Designing a nanobody against a Streptomyces phosphopantetheine-binding protein

The chosen site on this Streptomyces phosphopantetheine-binding protein poses a problem of mixed chemistry. Its helices place leucine, valine and methionine beside glutamates, and the loops nearby carry charges of both signs. A binder has to cover greasy side chains without stranding charged ones away from water.

Target sequence: MTSSMELITNALTETFGHEVEGIAPDRTLQDLELDSLASVEMALMLQEQTGIPLDDLTPETTIGELADRIDAARAGGAVVASVDRSA

Starting nanobody: QVQLQESGGGLVQAGGSLRLSCAVSGIIVRLENMYWYRQAPGKQRELVAIITVEGKTYYADSAKGRFTISRDNTKNTVYLQMDNLKPEDTAVYYCNAYIGYNSYWGQGTQVTVSS

Computed backbone of the complex, before any changes:
């Protein structure tokens, strides 16, 4: 199964038509300079691959947040309760 | 097997119109997001228009107000109506479907807009 980061990286490459520099979990969509059309394109590609709704992306959404949402959807949508170390 | 075949390109004077068609087999167009891209010589491919499964449409700024993406579910065909054409619209136009992890592309149809 393709990793969530690989899915996101491939979607960005398809959206821009070339490899995208600076892909890292702490980067936002705005940091990567996605315009509104490109953001819609990327969201639709990821929705197709993952089956999760991604129509609520914002310029502040980070790559790590996208990866986490994809990972959660692949686990059947279950909350990852035991691995939350923010507390 | 998914196949996409573009048609309707040609030579047109600036200010003119063309309608591109994308005949699709192997998938049901109504059930997929569909895309039009274009690529001019020496330039990167650019997205021009999207039509979603829900029927919502999105356009590049360069195409807004001039281009209309649509589909005909009975013919399993996607269209790009291009009005008020400009020389900078000269490109090979491709339709595309992104299904699962794969992009499917047609062979493209040439649009040439003369001044």
């Amino acid at each position: 199964m393709t990793s969530s980061m690989e899915l996101i990286t491939n979607a960005l490459t398809e959206t821009f038509g070339h490899e995208v520099e600076g892909i890292a979990p702490d980067r936002t969509l705005q940091d990567l300079e996605l315009d509104s059309l490109a953001s819609v394109e990327m969201a639709l590609m990821l929705q197709e691959q993952t089956g999760i709704p991604l129509d609520d992306l914002t310029p502040e959404t980070t790559i790590g947040e996208l990866a986490d949402r994809i990972d959660a959807a692949r686990a059947g949508g279950a909350v990852v309760a035991s691995v939350d170390r923010s507390a | 097997q998914v196949q996409l075949q573009e048609s309707g390109g040609g030579l047109v004077q600036a200010g003119g119109s063309l309608r591109l068609s994308c005949a699709v087999s192997g998938i049901i167009v109504r059930l997929e997001n569909m895309y039009w891209y274009r690529q001019a010589p020496g330039k990167q491919r650019e997205l021009v228009a999207i039509i979603t499964v829900e029927g919502k449409t999105y356009y590049a700024d360069s195409a807004k107000g001039r281009f209309t993406i649509s589909r005909d579910n009975t013919k399993n065909t996607v269209y790009l109506q291009m009005d008020n054409l400009k020389p900078e619209d000269t490109a090979v136009y491709y339709c595309n479907a992104y299904i699962g992890y794969n992009s499917y592309w047609g062979q493209g149809t040439q649009v040439t807009v003369s001044s």

All structures and shifts in binding described here were computed from modelled interfaces, and none was measured. Residues are numbered sequentially along each chain, without an antibody numbering scheme. Every change was made in the nanobody, and each mutant was built on and compared with the running best, initially the starting design.

1. Y59H/Y98R/G100D reduced predicted binding. In CDR3, Y98 had lain against target M45 and E48 and hydrogen-bonded to Q49; R98 kept M45 and formed a salt bridge with target E41. D100 lost the glycine's backbone hydrogen bond to target E48 and put an acid near that glutamate, a plausible cost. Position 59 in CDR2 only grazed target L37 either way. The pose also shifted, so blame was hard to assign.

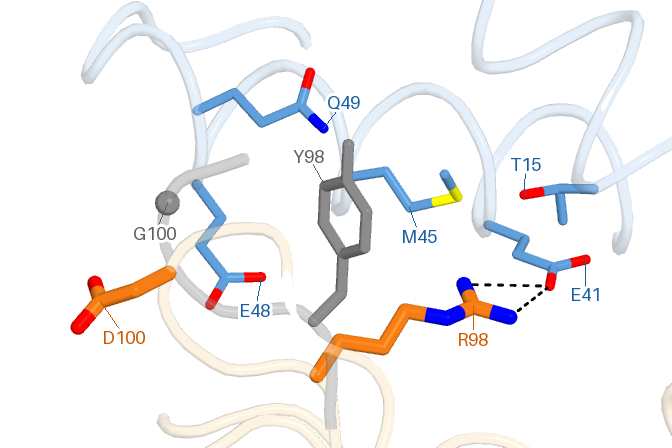
Y98R and G100D near target E41, M45, E48 and Q49, with old side chains gray, new ones orange and target residues blue. These views use one predicted model apiece and draw its polar contacts as dashes; a bond that most other predictions lack is treated as absent in the text.

2. Y98F left predicted binding essentially unchanged. The ring still rested on target M45 and E48, and now lay against Q49 instead of hydrogen-bonding to it, while binder N33 lost contact with target L44. The tyrosine hydroxyl seemed dispensable, but the starting design remained the running best.

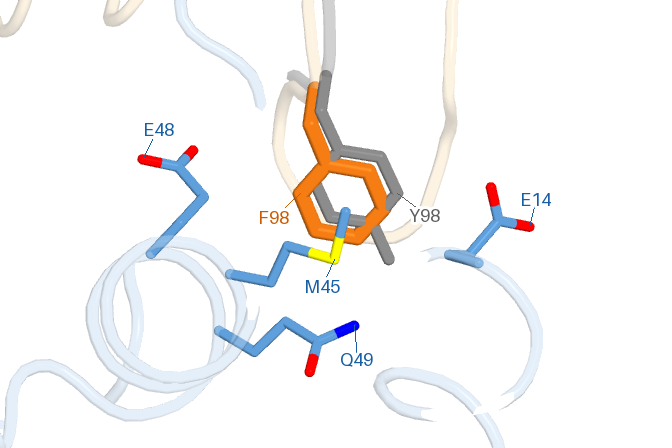
Y98F with target E14, M45, E48 and Q49.

3. With I28L, predicted binding was about the same. Neither isomer at this CDR1 position made a lasting contact with the target, so moving the branch point had little to act on. The change was not kept.

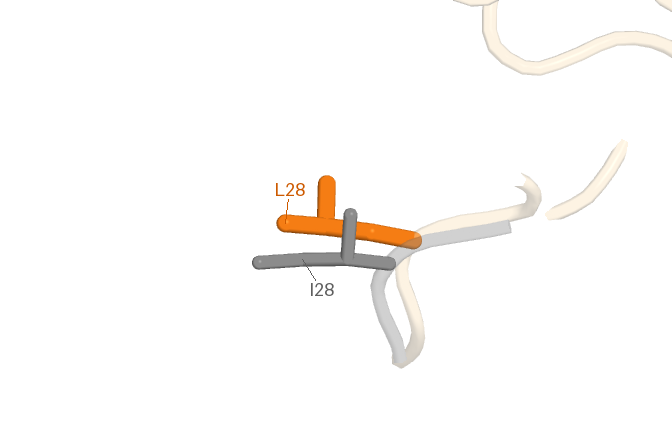
I28L, with no target residue close enough to draw.

4. I28L/E32F/Y98R improved predicted binding and became the running best. In CDR1, E32 had sat close to the like charge of target E48; F32 removed that pairing and lay against R85 in the target's C-terminal tail. L28 now touched target A87, and the backbones of binder L28 and G26 hydrogen-bonded to those of R85 and A87, respectively. R98 gave up the tyrosine's contacts with target E48 and Q49 for a salt bridge to E41, still touching M45. Relief of repulsion and capture of the tail were both plausible contributors, but no single change could be credited: I28L had been neutral alone, and Y98R had also appeared in a losing mutant.

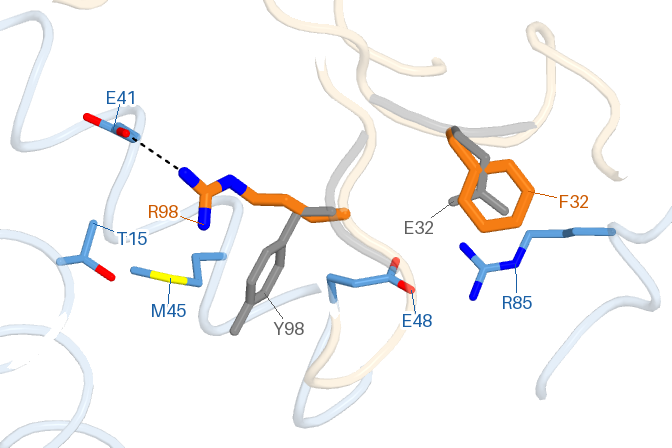
Y98R and E32F near target E41, M45, E48 and R85, with the old binder laid onto the new pose.

5. Predicted binding was reduced by G26H/I27L/Y101R. H26 lost the backbone bond to target A87, L27 lost the isoleucine's light touch on the tail, and binder L28 no longer bonded to target R85. In CDR3, Y101 had contacted target L7 and Q49, whereas R101 kept only Q49. Either the loosened tail or the uncovered leucine could have been responsible.

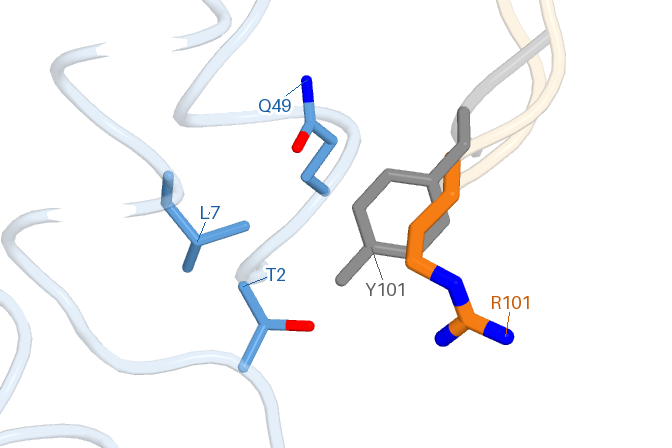
Y101R with target T2, L7 and Q49.

6. Y35I/Y59L/I99T greatly reduced predicted binding, and no reliable pose emerged. The original residues had only brushed the target: Y35 at L44 and M45, Y59 at L37, and I99 at E48. Such light contacts did not explain so large a loss, though these side chains may have supported the nanobody's own shape.

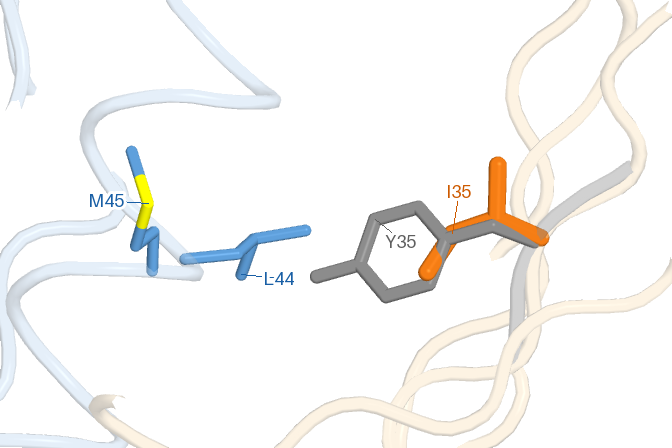
Y35I near target L44 and M45, with the mutant laid onto the earlier design's pose.

7. For G26M/I50S/I99Y, predicted binding was sharply reduced, with no dependable placement of the binder. I50 in CDR2 had nestled against target L37, E41 and L44, and a small polar serine would cover that largely greasy patch poorly. However, binder G26, which had bonded to target A87, and I99, at the edge of target E48, were replaced too, so the cause remained open.

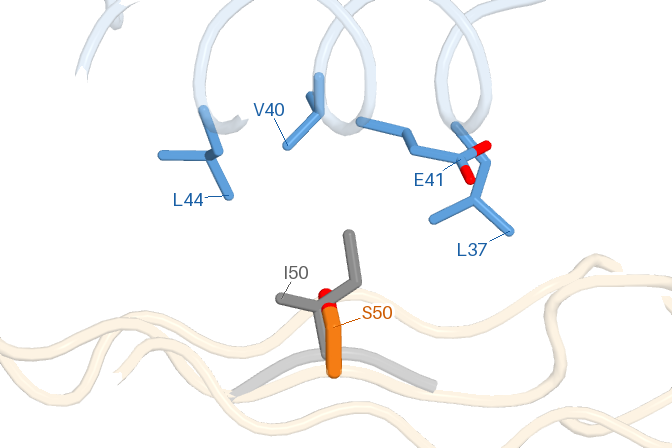
I50S near target L37, V40, E41 and L44, with the mutant laid onto the earlier design's pose.

8. K56E improved predicted binding and was carried forward in the new running best. Neither lysine nor glutamate at this CDR2 position held a steady contact with the target. The visible difference lay elsewhere, as binder R98 added a salt bridge to target E14. The effect was presumably indirect, and the contacts did not reveal how it arose.

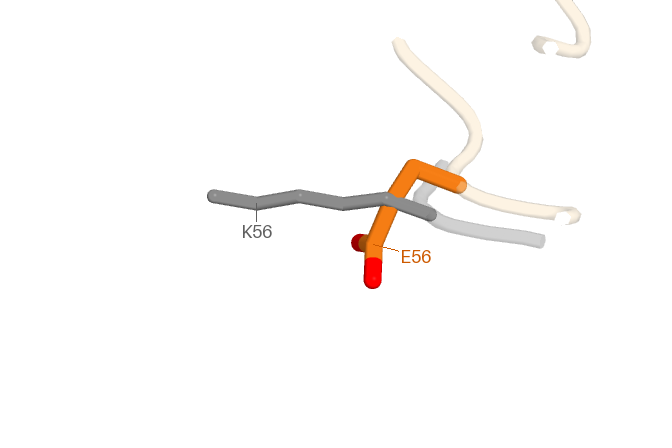
K56E, with no target residue near enough to be shown.

9. N33P left predicted binding about where it was. Proline in CDR1 leaned on target L44 as asparagine had, although binder T52 lost its contact with that leucine. The amide apparently was not essential, and the running best stayed in place.

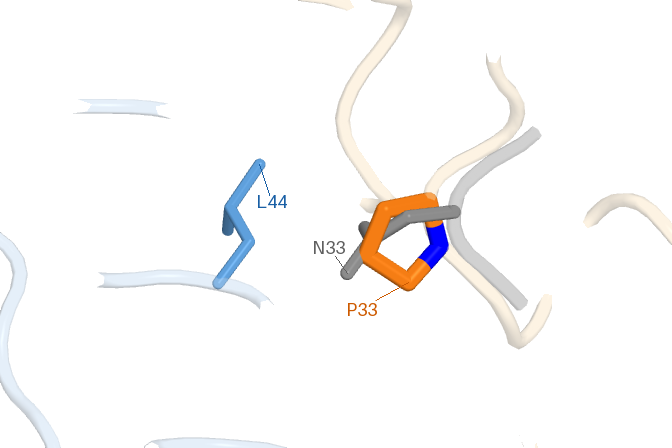
N33P beside target L44.

10. Y35M/Y58F/G100S reduced predicted binding severely, and the complex could not be modelled with confidence. Binder Y35 had skimmed target L44 and M45, Y58 had rested on target V40, and the G100 backbone had bonded to target E48. Losing an aromatic ring, losing a hydroxyl and adding a side chain to glycine were all possible causes that this mutant could not separate.

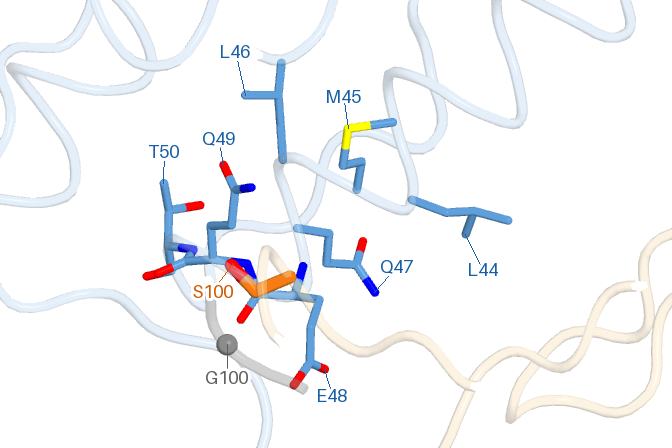
G100S near target residues L44 through T50, with the mutant laid onto the earlier design's pose.

11. Under L28P/R98K/Y101N, predicted binding was reduced. P28 lost the leucine's contacts with target R85 and A87; proline has no backbone NH to donate and restricts the loop. K98 touched target M45 but lacked the salt bridges to E14 and E41, perhaps because its compact amine could not span acids as arginine's broad guanidinium had. N101 lost target L7 and only grazed Q49. Each change gave something up, in unknown shares.

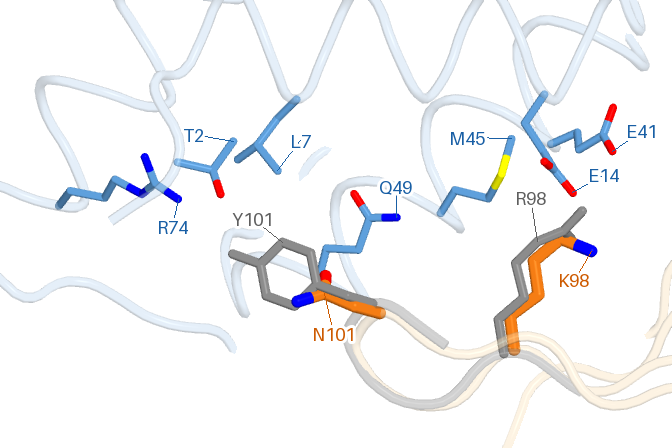
R98K and Y101N with target L7, E14, E41, M45 and Q49.

12. Y58E alone greatly reduced predicted binding and left no credible pose. The tyrosine in CDR2 had covered target V40. Glutamate offered less nonpolar surface and brought a charge to a hydrophobic contact on an acidic target, which probably accounted for the loss.

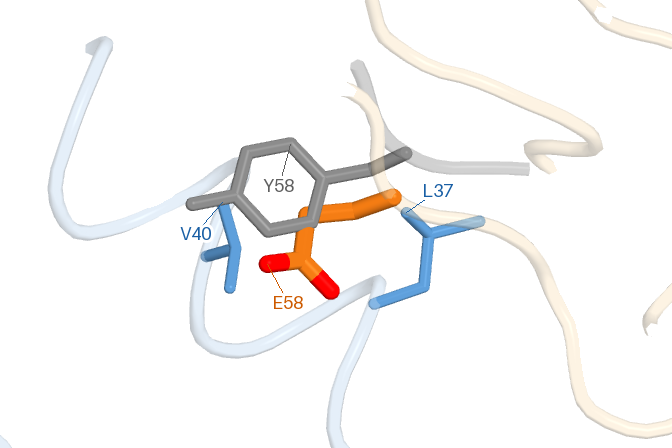
Y58E beside target L37 and V40.

13. Predicted binding was effectively unchanged by V53A. This CDR2 position had no persistent contact with the target before or after, consistent with its tolerating a smaller side chain. The valine was retained.

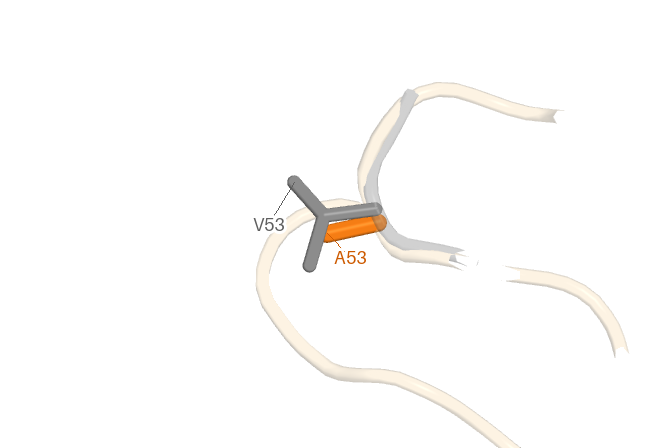
V53A, with no target residue within drawing distance.

14. F32L/I50F/Y101T drastically reduced predicted binding, and the model found no convincing arrangement. Binder F32 had lain on target R85, I50 on L37, V40, E41 and L44, and Y101 on L7 and Q49. The mutant removed aromatic rings at the edges while putting one in the center, where it may have fitted badly, but these effects were inseparable.

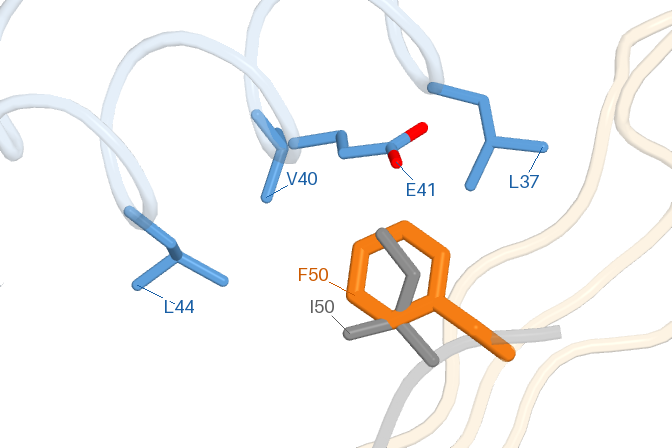
I50F among target L37, V40, E41 and L44.

15. G100Q reduced predicted binding. The backbone hydrogen bond to target E48 survived, so the contacts did not account for the result. Glycine may allow a CDR3 conformation or close approach that side chains hinder, an inference also compatible with the earlier mutants carrying D100 and S100.

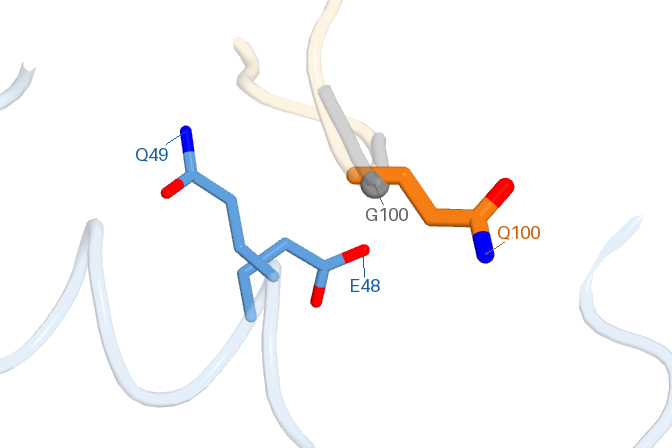
G100Q next to target E48 and Q49.

16. With L31F/Y35F/I50L, predicted binding was greatly reduced. F31 in CDR1 touched target V83 and R85 but lost the leucine's backbone bond to R85. F35 settled against target L44, which the tyrosine had only brushed. L50 kept target L37, V40 and L44 but lost E41, and binder R98 lost its bridge to target E14. The new nonpolar contacts evidently did not offset the losses, though no change was tested alone.

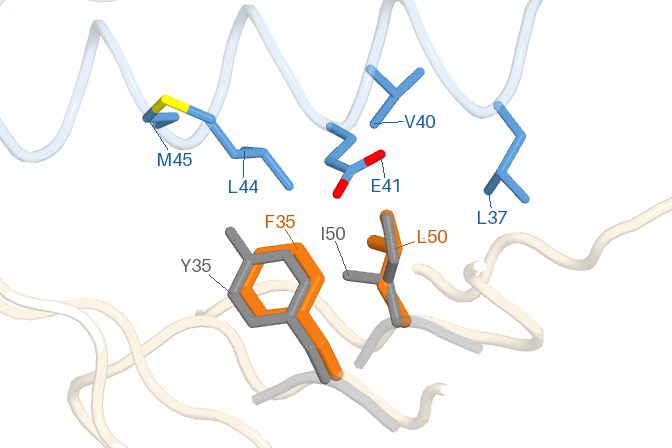
I50L and Y35F with target L37, V40, E41, L44 and M45.

The best design overall was mutant 8, carrying I28L/E32F/K56E/Y98R. Its predicted binding was greatly improved over the start, and its interface was modelled with confidence.

Final nanobody: QVQLQESGGGLVQAGGSLRLSCAVSGILVRLFNMYWYRQAPGKQRELVAIITVEGETYYADSAKGRFTISRDNTKNTVYLQMDNLKPEDTAVYYCNARIGYNSYWGQGTQVTVSS

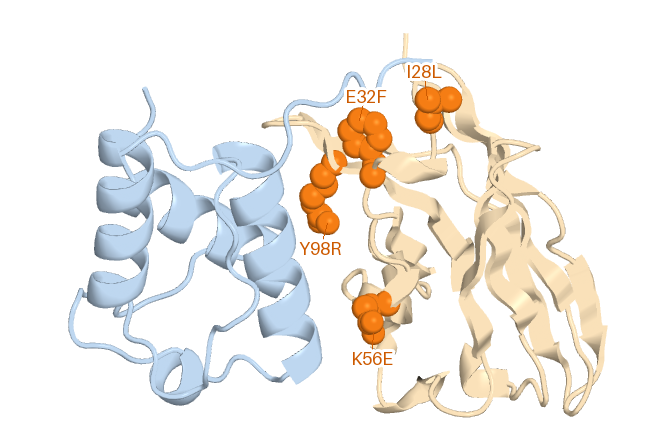
The whole final complex, with the target pale blue, the binder pale orange and side chains that differ from the start as orange spheres.

The predictions favored nonpolar cover for the target's L37, V40 and L44, supplied chiefly by binder L47, I50 and Y58. Isoleucine at 50 and tyrosine at 35 looked worth keeping, although their replacements were only tried alongside other changes. The target's acids were met by polar partners: binder R98 bridged E14 and E41, Y37 hydrogen-bonded to E41, and the G100 backbone bonded to E48. At the margins, binder Y101 covered target L7 and Q49, while G26, L28, L31 and F32 held the tail around R85 and A87 through backbone bonds and packing. Glutamate at binder position 56 was preferred to lysine without a direct contact.

The predictions argued most clearly against an acid at binder position 58 and glutamine in place of G100. More tentatively, they disfavored an acid facing target E48, lysine at binder position 98, loss of the ring at 101, and CDR1 changes that disturbed the backbone bonds to the target's tail.